# Tuning a minibinder against the TRAM domain of RimO

The target is the TRAM domain of RimO, the ribosomal protein uS12 methylthiotransferase, from Chlorobium phaeobacteroides. Its site spans strands and loops where acidic side chains mingle with hydrophobic and aromatic ones.

Target sequence: QLFEGKELTVLIDQIEGDIAIARTEYDAPEVDNECYLTTGSLRVGTGEFCTAHISESSAYELHGTITA

Starting minibinder, 93 residues: SIEMEEYKRNKLILKRYIKRAESYKKSIKLNDLALSLYNELQAKLKVSQQLLKEVDASDDPAKLIVEFNKSMKSTRKVMLKFMEAIKAIKRAQ

The predicted pose of the binder on its target:
Amino acid sequence: QLFEGKELTVLIDQIEGDIAIARTEYDAPEVDNECYLTTGSLRVGTGEFCTAHISESSAYELHGTITA
Amino acid sequence: SIEMEEYKRNKLILKRYIKRAESYKKSIKLNDLALSLYNELQAKLKVSQQLLKEVDASDDPAKLIVEFNKSMKSTRKVMLKFMEAIKAIKRAQ
């Protein structure tokens, strides 16, 4: 909920089909938070920084779509 | 479809949960609460994995996909509690 409706800068860790796994600059240092992002029509690569729109936010997971 | 998109995402998330749970189990000395949650999580993962196998084996998987997606909601709740317990252990160090 903290990040719902916001755009965040994310670092792409892995891509599997049209879903990217990423991390944000706001990740808690104690646990690995993960962002699960639909790539849509955008070409993205592992190790790249992207902008993501967050549609669902919980303490340890973010869901959304890559926008840039 | 919405159910199919959720299914694709949940397949990936299930794999990630299995990997992350094992990583924490190997790298962190779990207290009683975290171990109890780890065991509960393993039971939930087994149910979700079995449903995924049934989806893959079915000629008409639509109902099974709904059940798999539903099982992942339950599994996610336990995973989040487990991660909360891990966070608490790490903060105490």

The binder's helix 1 lies across the target's strands, meeting E16, I19, I21, E34, Y36, E61 and H63, and reaches loop residue D32. Helix 3 meets the target's E61 and its loop residues E30, V31 and Y60.

All structures and binding effects here come from computation, not measurement. Each mutant is made from the best design so far, called the template, and compared with it.

## I86->T

What does I86->T do to the predicted strength of the complex? It weakens it. In the template, I86 on helix 3 rests against the target's V31. Threonine is smaller and more polar, so it probably covers that valine less well, although the mutant cannot be placed reliably enough to confirm this.

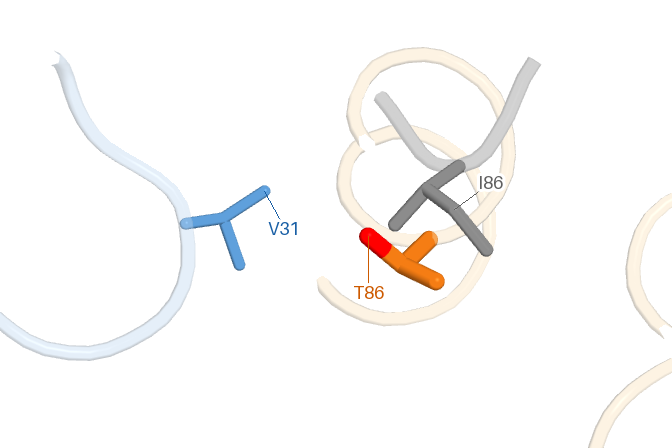
I86->T beside target V31, with the old side chain in gray, the new one in orange and the target in blue. These views use one predicted model apiece and draw its polar contacts as dashes; the text goes by what most predictions agree on, which may be fewer bonds.

## R9->L

What is the net effect on binding when the template takes on R9->L? None is predicted, and R9 stays. This helix 1 arginine lies against the target's H63, whereas leucine meets the target's I19 and Y36. One contact surface seems to be traded for another of similar worth.

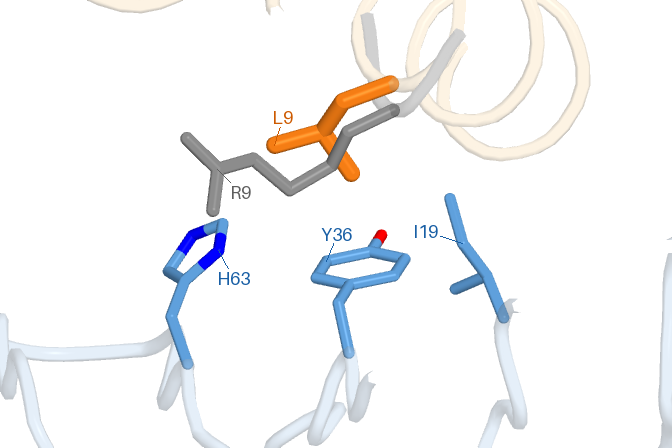
R9->L with target residues I19, Y36 and H63.

## R16->D

Is the R16->D mutant a stronger or weaker binder than the template? Weaker, by prediction. R16 on helix 1 leans on the target's I21 and forms a salt bridge with its E34. The mutant's placement is uncertain, but a short, negative aspartate would plausibly replace that attraction with repulsion.

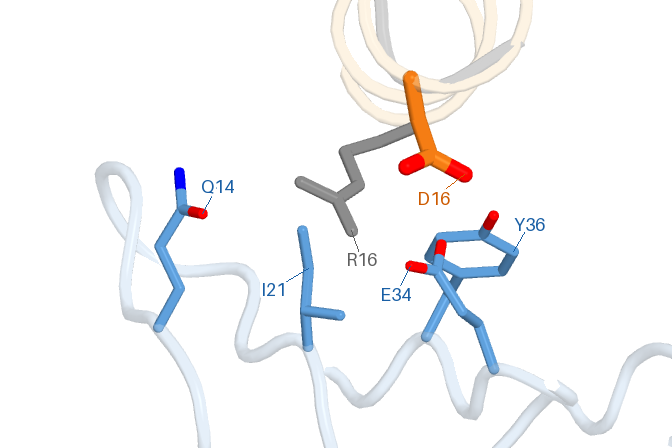
R16->D laid onto the template's pose, with target residues Q14, I21, E34 and Y36.

## R9->M

Would you expect the R9->M mutant to bind less or more avidly than the template? About equally, as modelled, so it is not kept. Like leucine, methionine exchanges the target's H63 for its I19 and Y36. The binder's R16 also gains contact with Y36, without evident benefit.

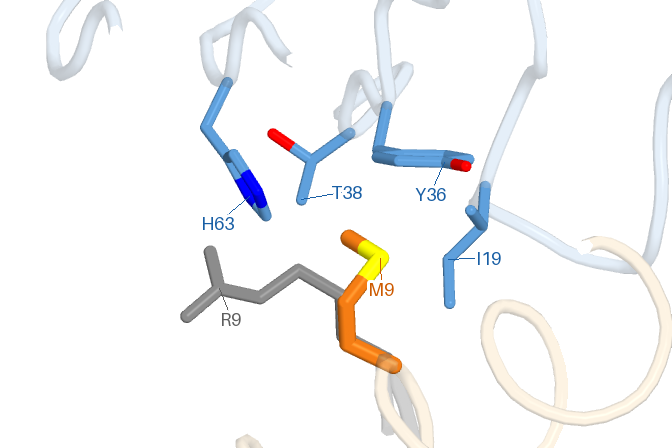
R9->M with target residues I19, Y36, T38 and H63.

## L80->H

What does L80->H do to the strength of the complex? Nothing notable is predicted, and leucine remains. L80 on helix 3 sits against the target's Y60. Histidine preserves that contact and adds a hydrogen bond to the target's E61, which may only repay the cost of taking both polar groups out of water.

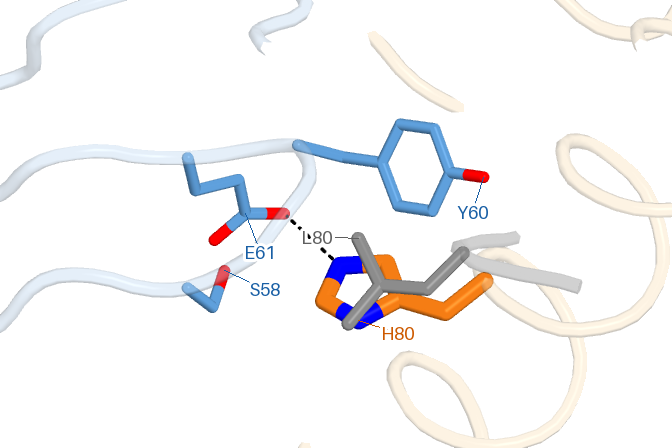
L80->H with target residues S58, Y60 and E61.

## R20->L

What is the net effect of R20->L? A predicted loss in binding. R20 on helix 1 lies along the target's E34, forms a salt bridge with it, and hydrogen-bonds to the target's Y36 and D32 backbone. No dependable structure emerges for the mutant, but leucine can make none of these polar bonds and probably suits the acidic surroundings poorly.

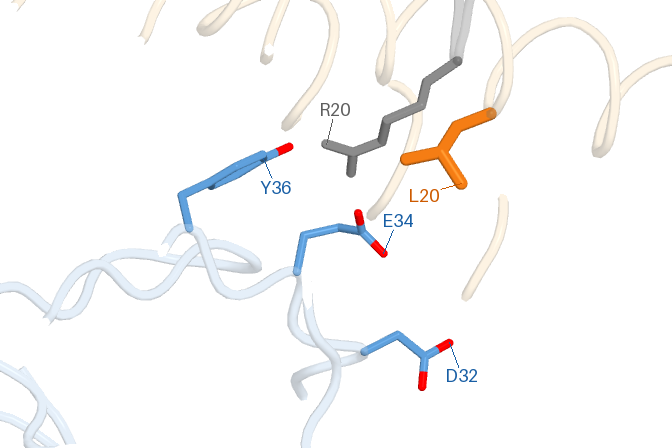
R20->L with target residues D32, E34 and Y36.

## E84->D

Is the E84->D mutant a stronger or weaker binder than the template? It is predicted to be stronger, and becomes the new template. E84 on helix 3 touches the target's Y60. Aspartate, one carbon shorter, keeps that contact and adds a hydrogen bond to the tyrosine, suggesting that it holds the same charge at a better distance. Elsewhere, the binder's R16 settles against the target's Y36.

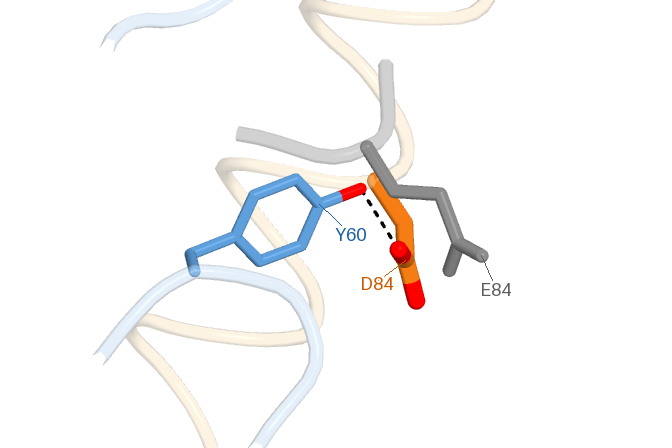
E84->D beside target residue Y60.

## M83->I

Does the M83->I mutant bind less or more avidly than the template? Far less, according to the prediction. M83 on helix 3 touches both V31 and Y60 of the target. Isoleucine is also hydrophobic, but shorter and branched near the backbone. The mutant's pose is unresolved; a reasonable inference is that spanning these loop residues takes methionine's reach and flexibility.

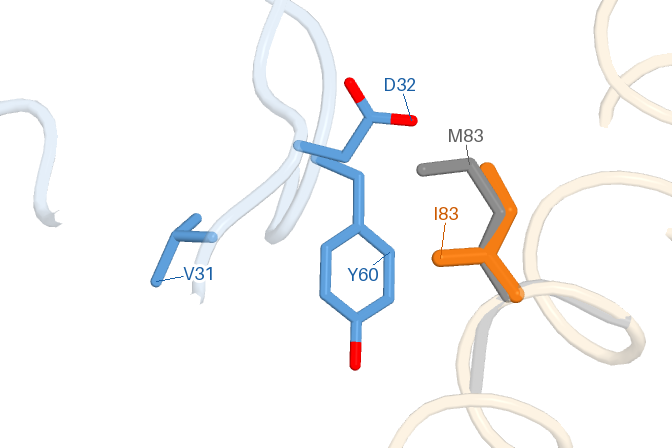
M83->I with target residues V31, D32 and Y60.

## Y17->T

What does Y17->T do to the computed strength of the complex? It weakens it. Y17 on helix 1 rests on the target's E61 and hydrogen-bonds to it. Threonine also carries a hydroxyl, but probably too close to the helix to reach the glutamate. There is no trustworthy model of the mutant complex to check this against.

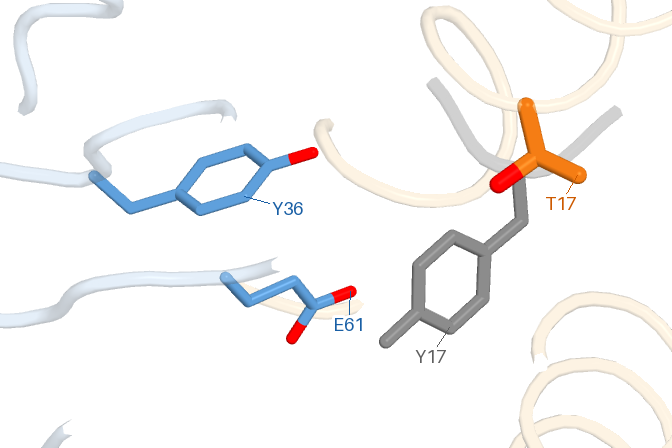
Y17->T with target residues Y36 and E61.

## L12->K

What is the net effect on binding of altering the template with L12->K? A large predicted loss. L12 on helix 1 nestles against the target's E16, I19 and I21. Although lysine might pair with E16, the mutant finds no convincing position on the target. The likely problem is a charge placed against the hydrophobic isoleucines.

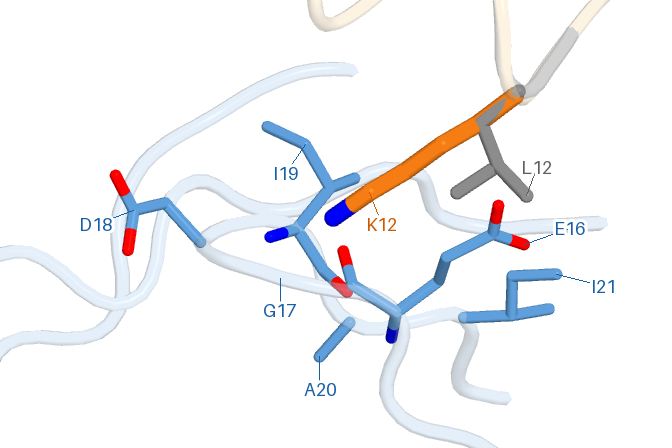
L12->K laid onto the template's pose, with target residues including E16, I19 and I21.

## R9->I

Is the R9->I mutant a stronger or weaker binder? Neither: it is modelled on par with the template, which stands. In this template, R9 touches the target's H63 and hydrogen-bonds to its T38 and the backbone of Y36 and G64. Isoleucine meets only the target's I19. The binder's R16 also leaves Y36, and its E5 nears the like-charged target D18. The contacts do not explain why this costs so little.

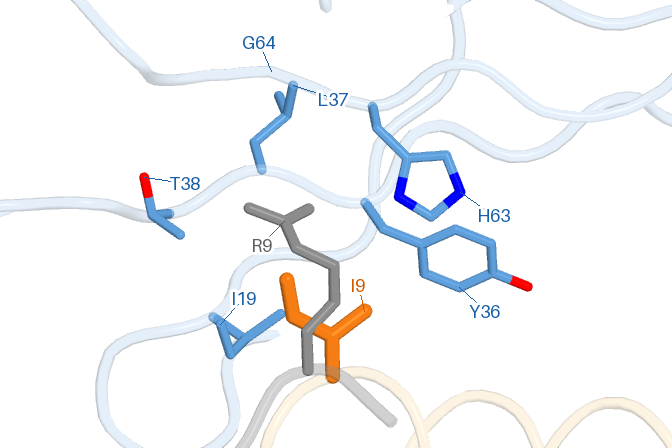
R9->I with target residues I19, Y36, T38, H63 and G64.

## R9->N

Can you tell whether the R9->N mutant binds less or more avidly than the template? Less avidly, in the model. Asparagine touches the target's I19 but gives up arginine's hydrogen bonds and its contact with the target's H63. Isoleucine gives those up too, so the difference may be that a polar amide is a poor partner for I19.

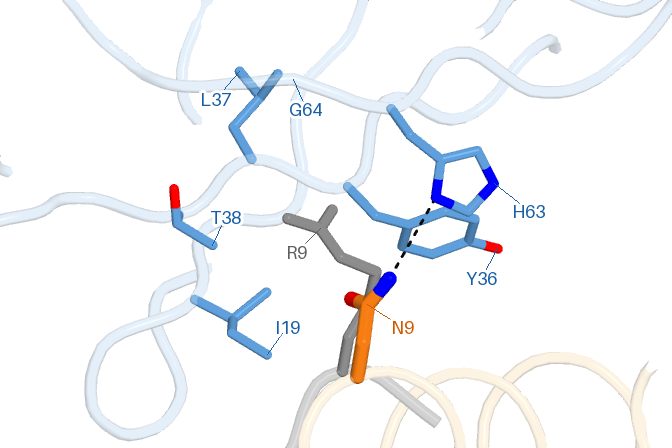
R9->N with target residues I19, Y36, T38, H63 and G64.

## R16->F

What does R16->F do to the predicted strength of the complex? It weakens it greatly. R16 lies over the target's I21 and Y36 while forming its salt bridge with E34. Phenylalanine lacks the charge, and its rigid ring may not fit where a flexible chain does, though the mutant yields no reliable pose to show a clash.

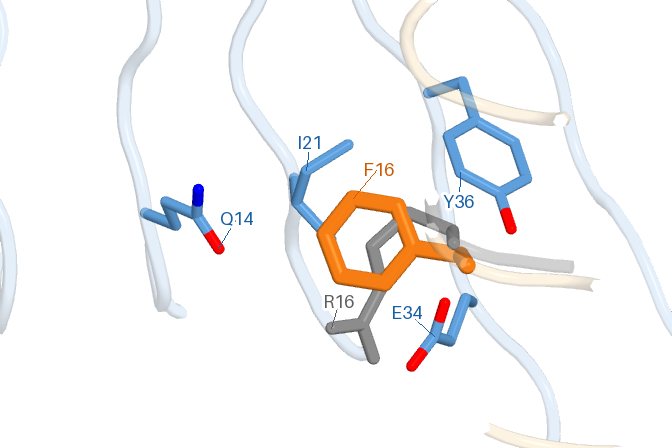
R16->F with target residues Q14, I21, E34 and Y36.

## R9->T

What is the net effect of R9->T? No net change in binding is predicted, so arginine is retained. Threonine loses R9's hydrogen bonds and only grazes the target's I19, Y36 and H63, while the binder's R16 slips off Y36. Arginine's bonds thus look dispensable. Threonine may escape asparagine's penalty because it does not press a polar group onto I19.

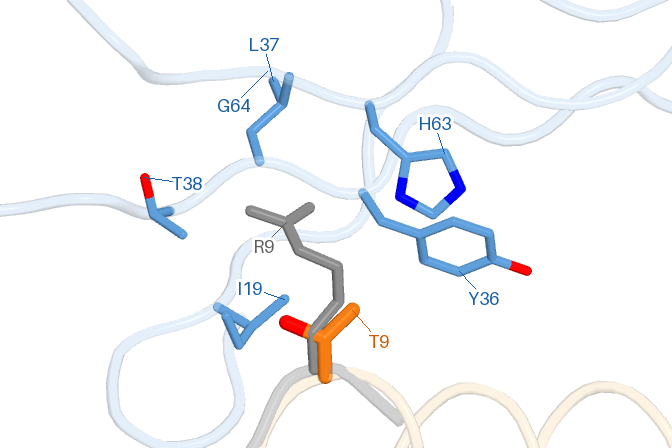
R9->T with target residues I19, Y36, T38, H63 and G64.

## Y24->I

Is the Y24->I mutant a stronger or weaker binder than the template? Much weaker, as computed, and its bound arrangement is uncertain. Y24 on helix 1 only brushes the target's V31 and D32 in this template, which hardly explains so large a loss. In the starting design it hydrogen-bonds to the D32 backbone, hinting at a role that isoleucine cannot fill.

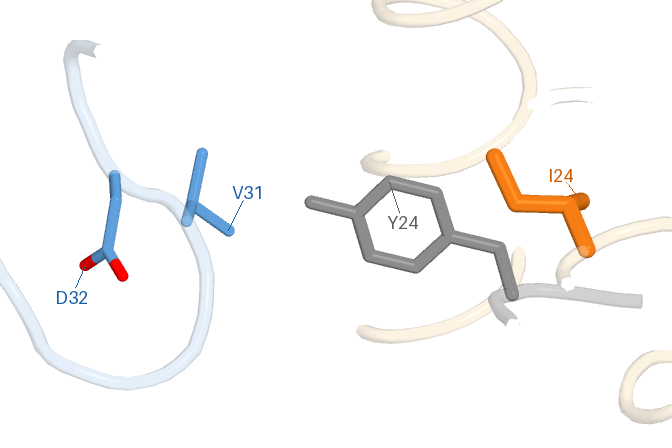
Y24->I with target residues V31 and D32.

## R20->N

Would you say the R20->N mutant binds less or more avidly? It is predicted to match the template, and is not carried forward. Asparagine only skims the target's D32 and E34, losing arginine's backbone hydrogen bond and salt bridge. Elsewhere, binder R16 gains a hydrogen bond to target Q14 and binder Y24 settles on target V31, while binder R9 loses its bond to the target's G64 backbone. The gains may compensate, and an amide probably suits this polar spot better than leucine does.

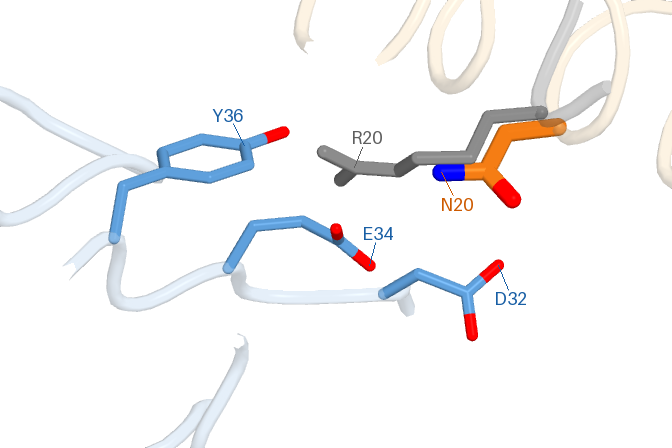
R20->N with target residues D32, E34 and Y36.

## L12->V

What does L12->V do to the modelled strength of the complex? It strengthens it greatly, and V12 joins D84 in the template. Valine keeps leucine's contacts with the target's I19 and I21 but drops the one with E16, and the binder's I13 now reaches the target's H63. A more compact hydrophobic side chain may let helix 1 seat better on the strands.

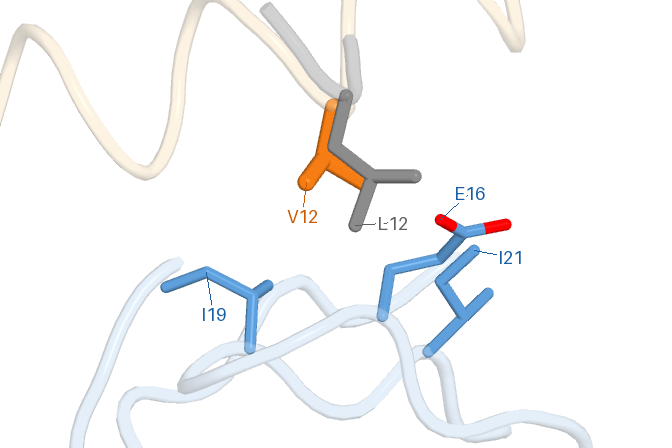
L12->V with target residues E16, I19 and I21.

## R16->M

What is the net effect when the template acquires R16->M? A predicted loss in binding. Methionine preserves arginine's contacts with the target's I21 and Y36, but not the salt bridge to E34. Meanwhile, binder V12 gains contact with Y36, and binder R91 no longer lies against target E30. With the local packing intact, the missing charge is the likeliest cause, consistent with the aspartate and phenylalanine mutants.

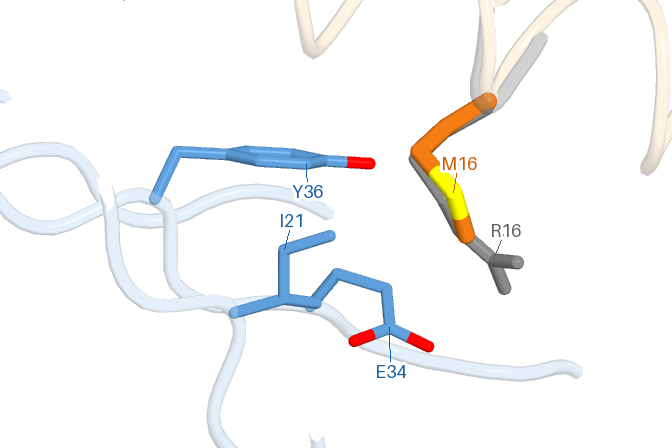
R16->M with target residues I21, E34 and Y36.

## R20->K

Is the R20->K mutant a stronger or weaker binder than the template? Stronger, by prediction, and the mutation is kept. Lysine retains arginine's salt bridge to the target's E34 and hydrogen bond to the D32 backbone, and now also rests against D32. The binder's Y24 gains hydrogen bonds to that aspartate's backbone and side chain. Lysine's slimmer tip may supply the charge while leaving room for the tyrosine.

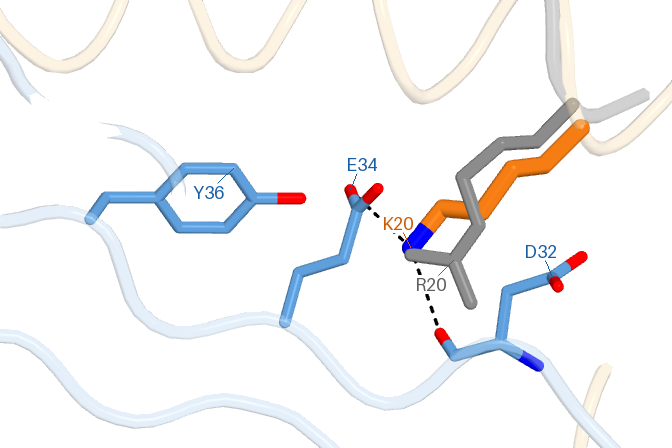
R20->K with target residues D32, E34 and Y36.

## The resulting design

The best design of the series carries L12->V, R20->K and E84->D. It is predicted to bind far better than the start, and its interface is modelled with confidence.

Final sequence: SIEMEEYKRNKVILKRYIKKAESYKKSIKLNDLALSLYNELQAKLKVSQQLLKEVDASDDPAKLIVEFNKSMKSTRKVMLKFMDAIKAIKRAQ

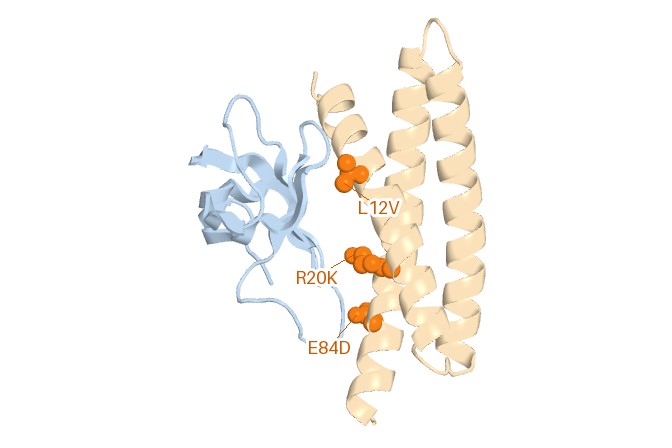
The whole final complex, with the target in pale blue, the binder in pale orange and the side chains that differ from the start as orange spheres.

## What this target wants from a binder

On binder helix 1, the predictions favor a compact hydrophobic valine at position 12, over the target's I19 and I21, and positive charges facing the target's E34: arginine at 16 and lysine at 20. Tyrosines at 17 and 24, which reach the target's E61 and D32, fare better than the shorter replacements tried. Position 9 is permissive, accepting leucine, methionine, isoleucine or threonine in place of arginine.

On binder helix 3, they favor flexible methionine at 83 between the target's V31 and Y60, isoleucine at 86 against V31, and aspartate at 84 to hydrogen-bond with Y60. Position 80 takes leucine or histidine about equally.

The largest predicted penalties come from lysine at binder position 12, phenylalanine at 16, and isoleucine at 24 or 83. The predictions also argue against asparagine at 9, aspartate or methionine at 16, leucine at 20, and threonine at 17 or 86. What they reward at this site is keeping a contact's chemistry while adjusting the side chain's size to fit.